The target is GOHSU_12_00540, a UPF0235 family protein from Actinomycetes.

Target sequence: MAAAPQQIAVTVKPNSKKGPLVQTGPDGALTVYVREPATEGKANKAVGVLLAEHFGVPKSAVVLVGGATSRLKRFRIR

Starting antibody Fv, heavy and light chains: VH: QVQLQQPGAELVKPGASVKLSCKASGYTSTSYFMHWVKQRPGHGLEWIGEIYLAPGLANYNEKIQKKATLTADKSSSTAFMQLSSLTSEDSAVYYCARWRNGSGLNVWGAGTTVTVSS VL: DILLTQSPAILSVSPGERVSFSCRASQSIESYLHWYQQRTNGSPRLLIKYASTLESGIPSRFSGSGSGTDFTLSINSVESEDIANYYCQQDFSLPFTFGSGTKLEIK

Predicted starting complex, target first:
Amino acid sequence: MAAAPQQIAVTVKPNSKKGPLVQTGPDGALTVYVREPATEGKANKAVGVLLAEHFGVPKSAVVLVGGATSRLKRFRIR
Amino acid sequence: QVQLQQPGAELVKPGASVKLSCKASGYTSTSYFMHWVKQRPGHGLEWIGEIYLAPGLANYNEKIQKKATLTADKSSSTAFMQLSSLTSEDSAVYYCARWRNGSGLNVWGAGTTVTVSS
Amino acid sequence: DILLTQSPAILSVSPGERVSFSCRASQSIESYLHWYQQRTNGSPRLLIKYASTLESGIPSRFSGSGSGTDFTLSINSVESEDIANYYCQQDFSLPFTFGSGTKLEIK
Repeated sequence: MAAAPQQIAVTVKPNSKKGPLVQTGPDGALTVYVREPATEGKANKAVGVLLAEHFGVPKSAVVLVGGATSRLKRFRIR
Repeated sequence: QVQLQQPGAELVKPGASVKLSCKASGYTSTSYFMHWVKQRPGHGLEWIGEIYLAPGLANYNEKIQKKATLTADKSSSTAFMQLSSLTSEDSAVYYCARWRNGSGLNVWGAGTTVTVSS
Repeated sequence: DILLTQSPAILSVSPGERVSFSCRASQSIESYLHWYQQRTNGSPRLLIKYASTLESGIPSRFSGSGSGTDFTLSINSVESEDIANYYCQQDFSLPFTFGSGTKLEIK
């Protein structure tokens, strides 16, 4: 279980056959692949769930704090 | 150690556009975020937006009129901010600053002074 | 947007004295508060991150405290090189916002 950072920014790939997947890149950068579309907040919810699983925290501990309509999303993790 | 290089000054006419650069030097990777901050005399510091250099993805301050377009050229480790439809209110010092997960804005460029005058 | 209110606008102290800078947030930002120094004609320099963590290379005379809405930056023995403006900044949520700053003067 990776230690959760206080705040993280991730690249999101919606509508992806690779999903559900959290890919760790250089310097711990994360790319999150989800099958859900970018519409109606579906991708955002799916990304939050995957990040909660990745960090071993409750879903409620992962809060979107920026980039709701962007592929670059910022989350706070408690 | 990382340093950020910005040109010192740009003089532009109202209504024009300018493209500001911020080149990272030293030991660099593209797994960081370049932030842009505006400082007008008497108006403090205003966050403009961020760009993640590797994918070239950006977020902007949605509470102000969008003046900026952020881009990056990761082969040269350079971030760019284009400011459009310039007015006198855009005359300011524009800083770039580096952010990585958990770092705060811990590396700053020296700033580019943009002067908009006819 | 999260408003950060810094007071006072100017602090004037003698060399060697302790000084404290105040920053208040319009809502709880937990510990997502950072402090910067900006000398005349200089760029901002990170001093304290996450309310109380001293940035590498910053003199130990600087310290930070607080959480929630009330935050304090302290210099325990002011030196002449500390003449500058001091800003707080939050990254609790986008957009990032800065306080209006406090100018430190040395008598």

The site spans strands and loops, including polar Gln6 and Gln7, acidic Asp27, hydrophobic Leu72, and basic Arg74, Arg76 and Arg78. Binder residues are always marked heavy or light; all others are the target's. Numbering is sequential along each chain.

Nothing here is measured: structures and binding outcomes alike are computed. Each round mutates the baseline, the best design so far, and only improvements carry forward.

## Round 1

Problem: With glutamate in place of heavy Asn101, does the antibody bind the target better or worse than the baseline?

Solution: Better, by prediction, and the mutation carries forward. In CDR-H3, asparagine rests against Ile8, whereas the longer glutamate meets Pro5 and Gln7 and hydrogen-bonds to the Gln6 backbone. Light Tyr32 loses its own bond to that backbone, among other losses, so the gain's source is uncertain.

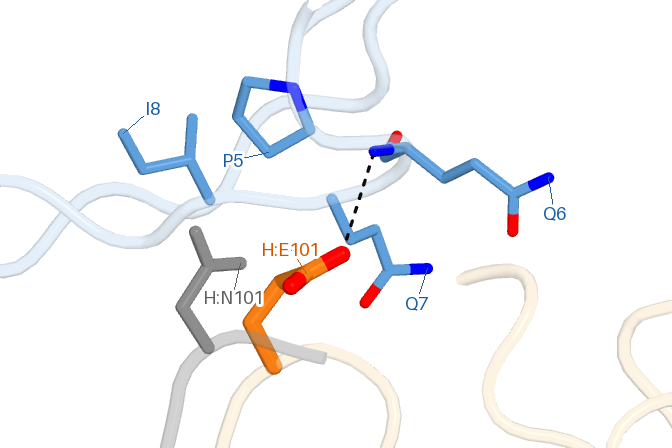
Glutamate (orange) in place of heavy Asn101 (gray), with target Pro5, Gln6, Gln7 and Ile8 (blue). In every panel, a dashed line is a polar contact in that particular model; the description keeps to bonds found in a majority of the models.

## Round 2

Problem: Does arginine in place of heavy Ser31 make the binder stickier?

Solution: No, it is modelled as about equally sticky. This CDR-H1 position trades contact with Asp27 for Gly28, forming no salt bridge.

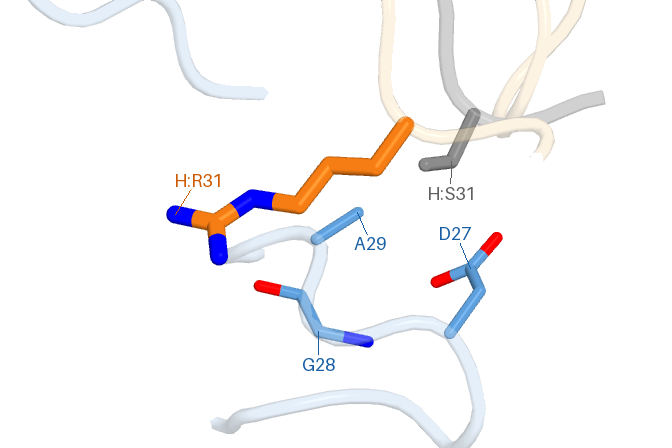
Arginine in place of heavy Ser31, with target Asp27, Gly28 and Ala29.

## Round 3

Problem: Suppose we put tyrosine in place of heavy Ser31, isoleucine in place of heavy Leu57 and valine in place of light Tyr32. Is the binder poorer?

Solution: Yes, predicted binding is poorer. The new tyrosine adds Pro26 and Ala29 contacts, but isoleucine loses Thr11 and the short valine loses Arg76. No single mutation can be blamed.

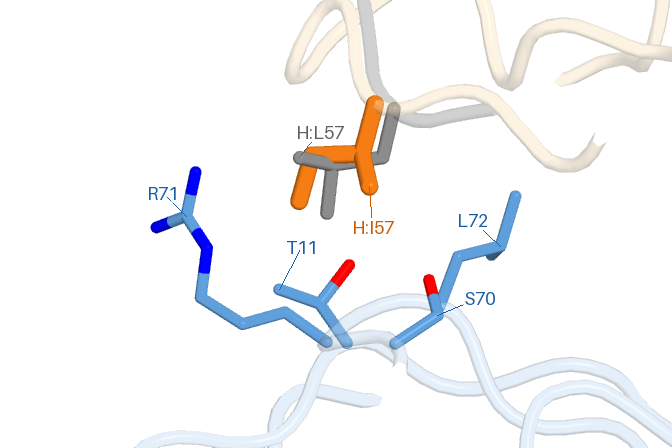
Isoleucine in place of heavy Leu57, with target Thr11, Arg71 and Leu72.

## Round 4

Problem: Should you prioritize aspartate in place of light Leu94?

Solution: No, predicted binding falls sharply. This CDR-L3 position keeps its backbone bond to Val65 but swaps packing against Arg74 for a salt bridge. The new pairing may not repay the lost hydrophobic contact and the cost of stripping water from aspartate.

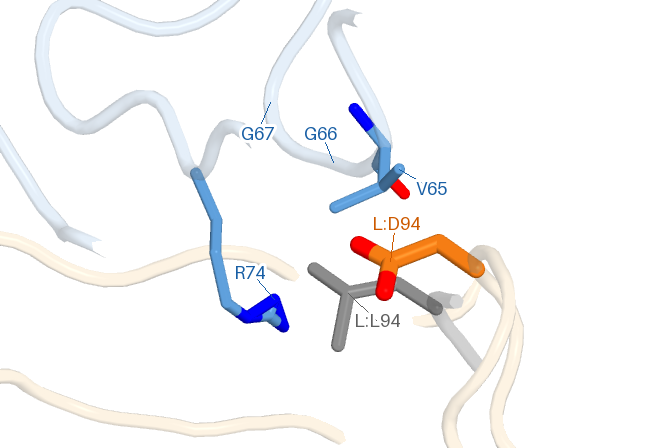
Aspartate in place of light Leu94, with target Val65, Gly66 and Arg74.

## Round 5

Problem: Do isoleucine in place of heavy Phe33 and aspartate in place of heavy His35 leave the antibody a better or worse binder than the baseline?

Solution: Better in the model, and both join the baseline. Phenylalanine lies against Ala9 and Leu72, while isoleucine only grazes Ala9 and Arg74. Aspartate loses histidine's faint Arg74 contact. Meanwhile, heavy Glu50 settles against Arg74 and light Tyr32 regains its Gln6 bond, suggesting an indirect benefit.

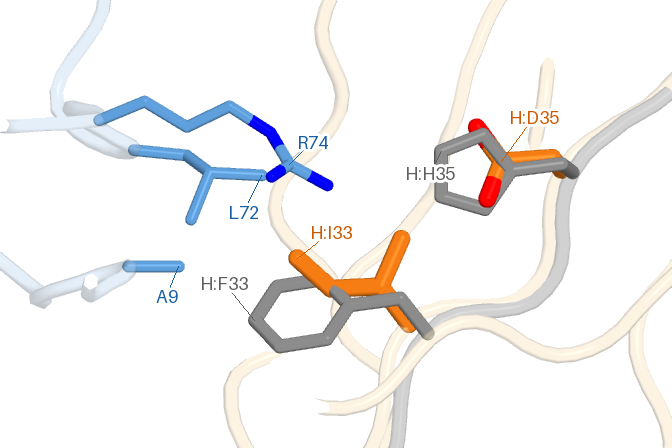
Isoleucine and aspartate in place of heavy Phe33 and His35, with target Ala9, Leu72 and Arg74.

## Round 6

Problem: Is the binder stickier with glutamine in place of heavy Leu57, aspartate in place of heavy Asn59 and histidine in place of light Tyr50?

Solution: No, it is predicted to be far less sticky. In the baseline, heavy Leu57 covers Thr11, Arg71 and Leu72, heavy Asn59 bonds to Ser70 and Leu72, and light Tyr50 skims Gln6. The variant cannot be placed reliably, so its contacts are unknown.

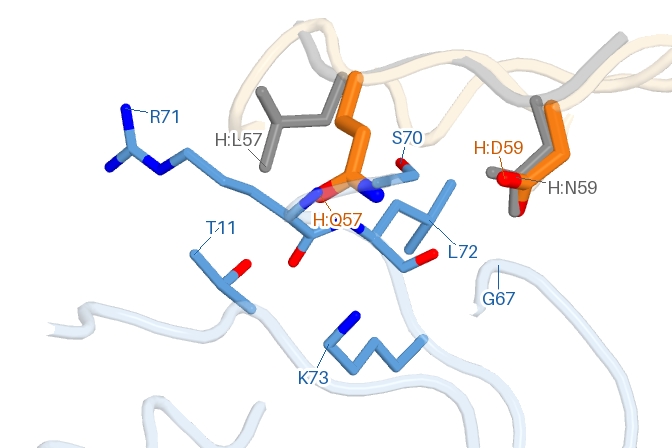
Glutamine and aspartate in place of heavy Leu57 and Asn59, overlaid on the earlier pose, with target Thr11, Ser70, Arg71 and Leu72.

## Round 7

Problem: Suppose the current baseline has arginine in place of heavy Ser31. Is it poorer?

Solution: No, it is computed to be about as good. Serine touches only Asp27; arginine also bonds to that residue's backbone and reaches Gly28 and Ala29, without evident benefit.

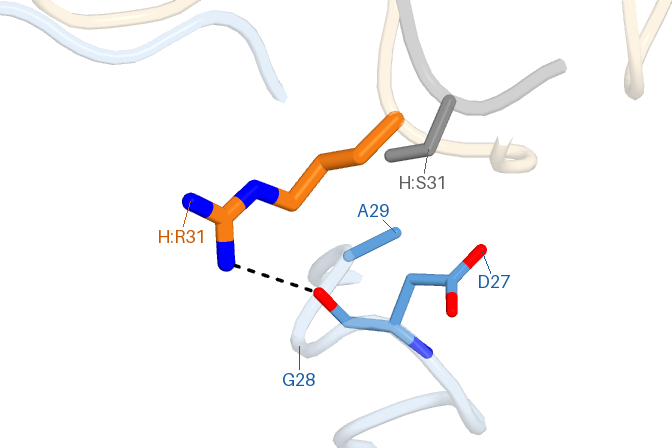
Arginine in place of heavy Ser31, with target Asp27, Gly28 and Ala29.

## Round 8

Problem: Does proline in place of heavy Glu101 deserve priority?

Solution: Not particularly; predicted binding is about unchanged. Proline gives up the Gln6 backbone bond and only brushes Gln7 and Ile8, suggesting that glutamate's contacts are dispensable. Glutamate stays.

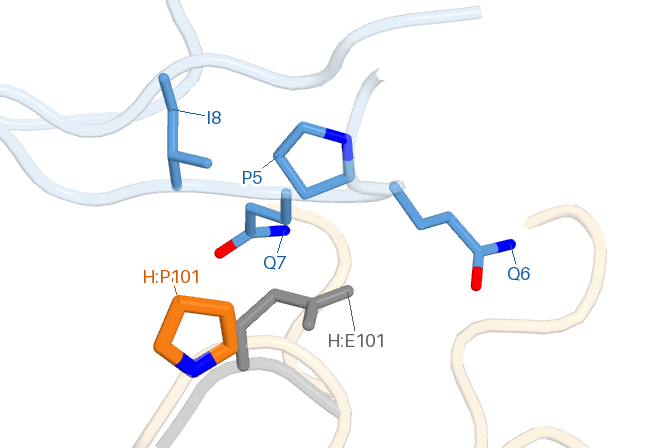
Proline in place of heavy Glu101, with target Pro5 through Ile8.

## Round 9

Problem: With arginine in place of heavy Ser31, phenylalanine in place of heavy Tyr32 and alanine in place of light Tyr32, does the antibody hold the target better or worse?

Solution: Better, by prediction, and all three carry forward. Arginine again spans Asp27 through Ala29, while neither ring at heavy 32 steadily touches the target. Alanine loses the Gln6 bond and most Arg76 contact, but light Glu30 gains a salt bridge to Arg76, and the light Phe92 backbone bonds to Gln7. Since arginine alone is neutral, the gain probably needs one or both companions.

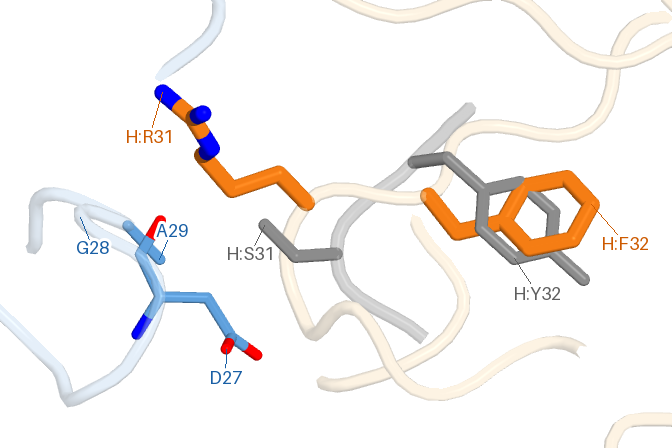
Arginine and phenylalanine in place of heavy Ser31 and Tyr32, with target Asp27 through Ala29.

## Round 10

Problem: Is the binder stickier with tyrosine in place of heavy Ser29, histidine in place of heavy Thr30 and leucine in place of heavy Glu101?

Solution: No, far less sticky in the model. Tyrosine loses a faint Asp27 contact, and leucine leans more closely on Pro5 and Gln7. Histidine touches Asp27 without threonine's hydrogen bonds, a plausible cost that this round cannot isolate.

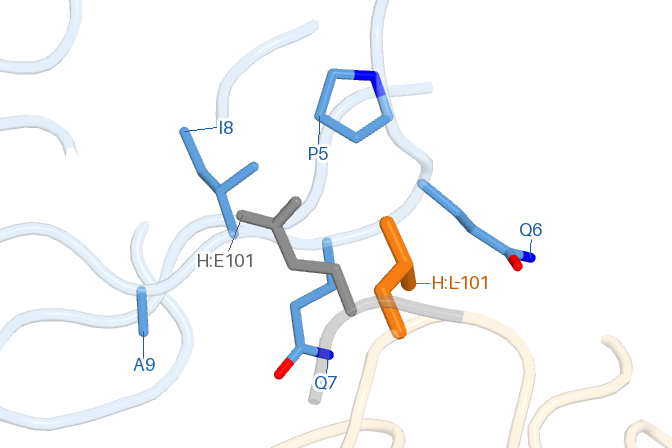
Leucine in place of heavy Glu101, with target Pro5 through Ala9.

## Round 11

Problem: Suppose we put asparagine in place of heavy Ser29 and phenylalanine in place of heavy Tyr52. Is the binder poorer?

Solution: Yes, it is expected to be. Heavy 29 still grazes Asp27, and the ring, now without its hydroxyl, still meets Leu72. The contacts don't explain the drop.

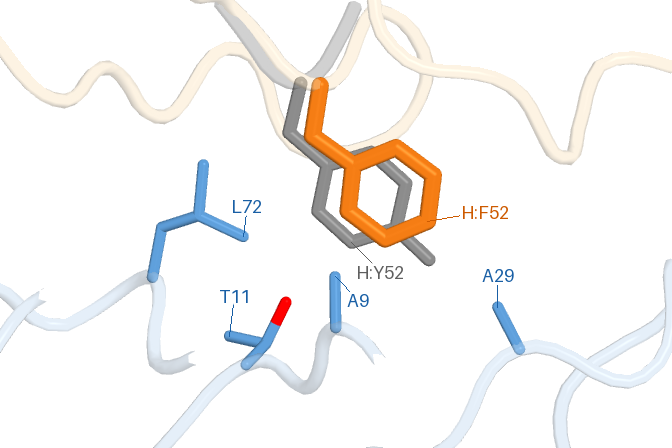
Phenylalanine in place of heavy Tyr52, with target Ala9, Thr11, Ala29 and Leu72.

## Round 12

Problem: Should you prioritize serine in place of heavy Asn59?

Solution: No, computed binding falls steeply. Serine preserves this CDR-H2 position's hydrogen bonds to Ser70 and the Leu72 backbone, but neither it nor heavy Glu50 now nestles against Leu72. Close fit apparently matters alongside hydrogen bonding.

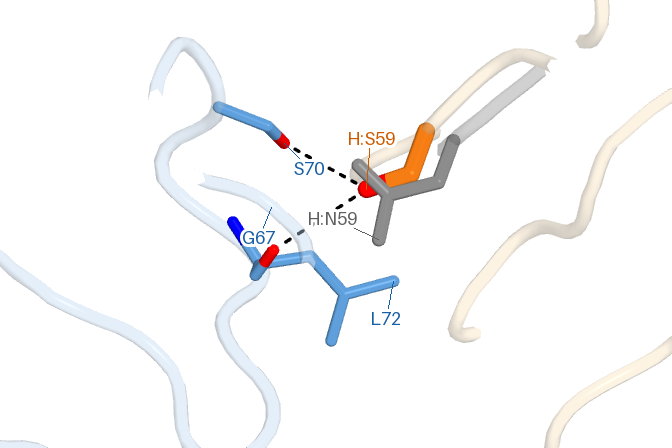
Serine in place of heavy Asn59, with target Gly67, Ser70 and Leu72.

## Round 13

Problem: Does leucine in place of heavy Thr28 leave the antibody a better or worse binder than the baseline?

Solution: Neither; predicted binding is about equal. A marginal Asp27 contact disappears, while heavy Tyr27 gains a hydrogen bond there. The position looks peripheral.

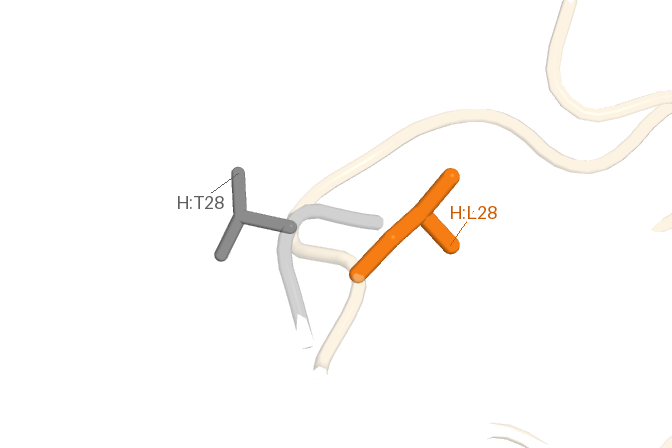
Leucine in place of heavy Thr28, with no target residue close enough to draw.

## Round 14

Problem: Does serine in place of heavy Pro55 make the binder stickier?

Solution: No, it is modelled as less sticky. Both residues merely skim Thr11, so contacts offer no explanation. Proline's rigidity may help shape CDR-H2.

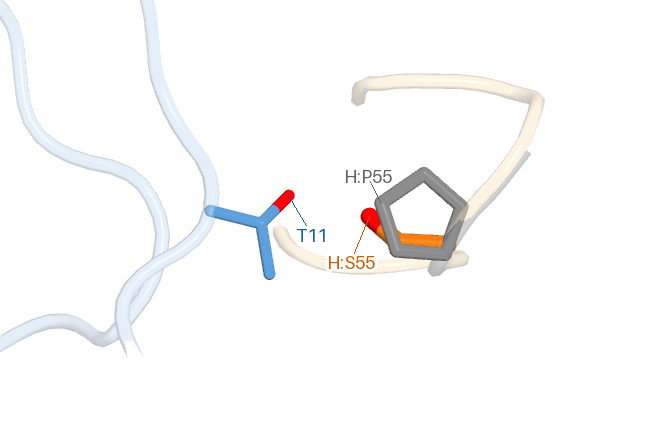
Serine in place of heavy Pro55, with target Thr11.

## Round 15

Problem: Suppose alanine stands in place of both heavy Ile33 and heavy Asn59. Is the binder poorer?

Solution: Yes, far poorer by prediction. Isoleucine's contacts are slight, whereas asparagine's side chain offers Ser70 and Leu72 bonding that alanine cannot. That loss may matter, but the mutations come together and no trustworthy pose emerges.

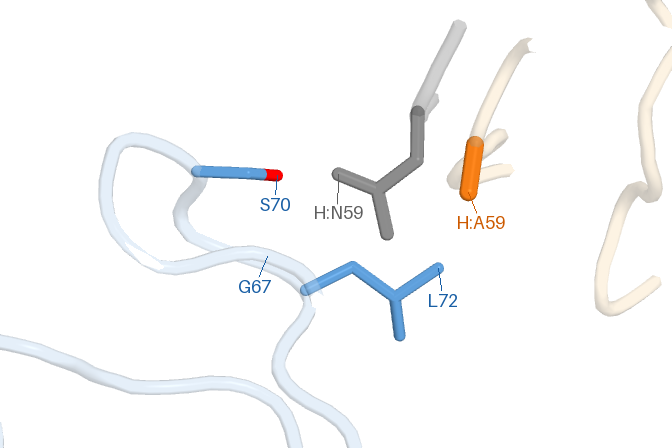
Alanine in place of heavy Asn59, with target Gly67, Ser70 and Leu72.

## Round 16

Problem: Does glutamine in place of light Tyr50 deserve priority?

Solution: Yes, predicted binding rises, and it joins the baseline. In CDR-L2, tyrosine hardly reaches Gln6, while glutamine hydrogen-bonds to it. A flexible amide probably suits this polar partner better than a bulky ring.

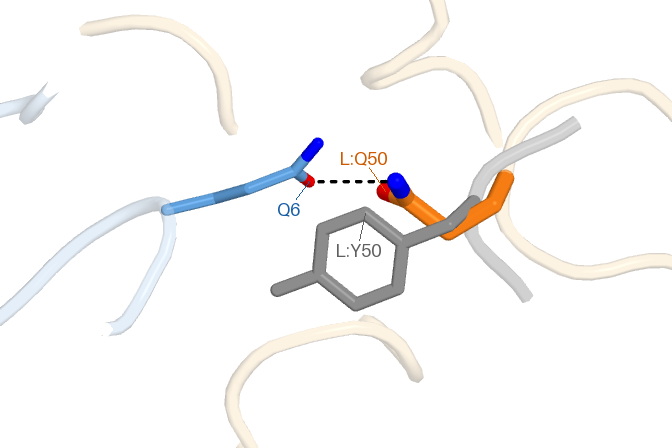
Glutamine in place of light Tyr50, with target Gln6.

## Round 17

Problem: With tryptophan in place of light Asp91, does the antibody bind the target better or worse than the baseline?

Solution: Worse, the model predicts. Tryptophan keeps the backbone bond to Gln7 and adds packing against Pro5 and Gln7, but heavy Glu101 loses Gln6 and Gln7. The large ring may crowd this corner.

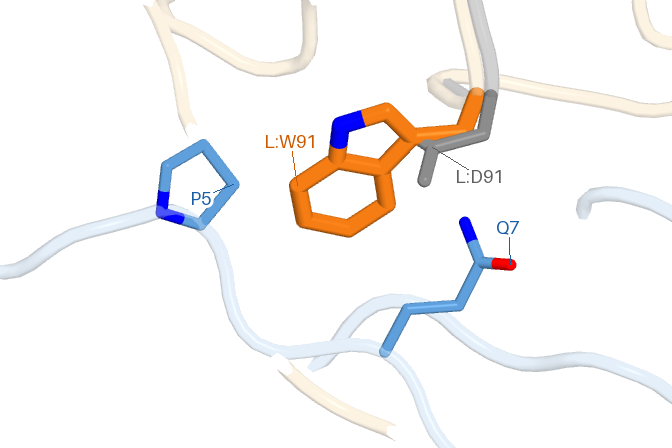
Tryptophan in place of light Asp91, with target Pro5 and Gln7.

## Round 18

Problem: Is the binder stickier with aspartate in place of heavy Leu57, methionine in place of heavy Ala58 and tryptophan in place of heavy Glu101?

Solution: No, it is computed to be far less sticky. Aspartate loses Thr11 and puts charge against hydrophobic Leu72, possibly at a cost. Methionine keeps the backbone bond to Ser70, and tryptophan bonds to the backbone of Gln7 rather than Gln6. Heavy Thr30 also loses its bonds to Pro26 and Asp27, so the cause remains unresolved.

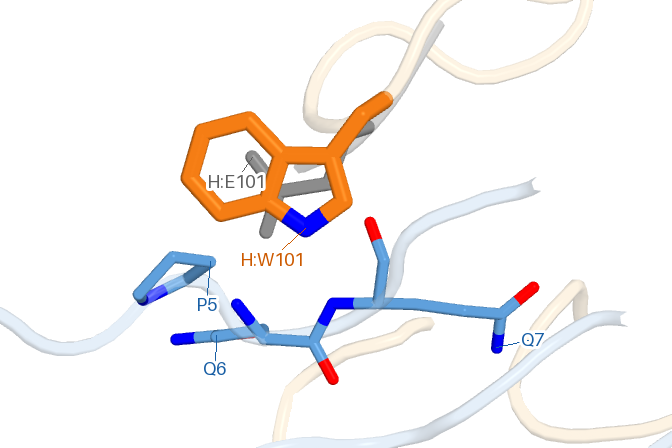
Tryptophan in place of heavy Glu101, with target Pro5 through Gln7.

## What this target wants

The best design comes from round 16 and is predicted to bind far better than the start. It carries heavy Arg31, Phe32, Ile33, Asp35 and Glu101, plus light Ala32 and Gln50.

Final sequence: VH: QVQLQQPGAELVKPGASVKLSCKASGYTSTRFIMDWVKQRPGHGLEWIGEIYLAPGLANYNEKIQKKATLTADKSSSTAFMQLSSLTSEDSAVYYCARWREGSGLNVWGAGTTVTVSS VL: DILLTQSPAILSVSPGERVSFSCRASQSIESALHWYQQRTNGSPRLLIKQASTLESGIPSRFSGSGSGTDFTLSINSVESEDIANYYCQQDFSLPFTFGSGTKLEIK

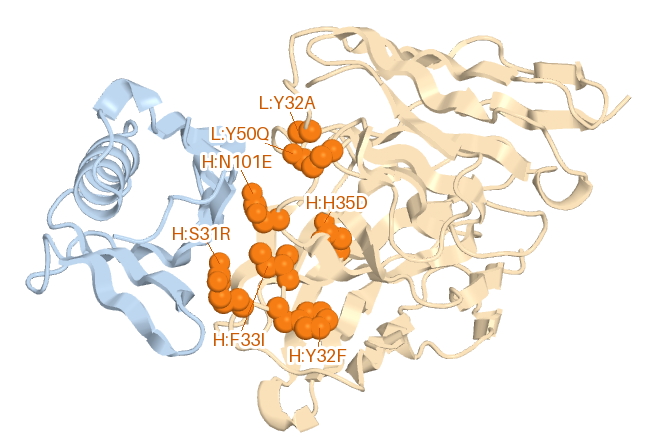
The final complex, with the target pale blue, the binder pale orange and mutated side chains as orange spheres.

The predictions favor a snug CDR-H2 around Ser70 through Leu72: tyrosine at heavy 52, proline at 55, leucine at 57 and especially asparagine at 59. Arg74 pairs with acidic heavy Glu50 amid hydrophobic heavy Trp99, light Leu94 and light Phe96. Elsewhere they favor polar partners: heavy Thr30 and Arg31 for Asp27, light Gln50 for Gln6, and light Glu30 for Arg76 and Arg78. Heavy 101 accepts glutamate or proline.

They argue against shrinking heavy Asn59, or putting aspartate at light 94, tryptophan at light 91 or serine at heavy 55. Replacing heavy Thr30 or Leu57 also looks risky, though that evidence comes only from combined mutations.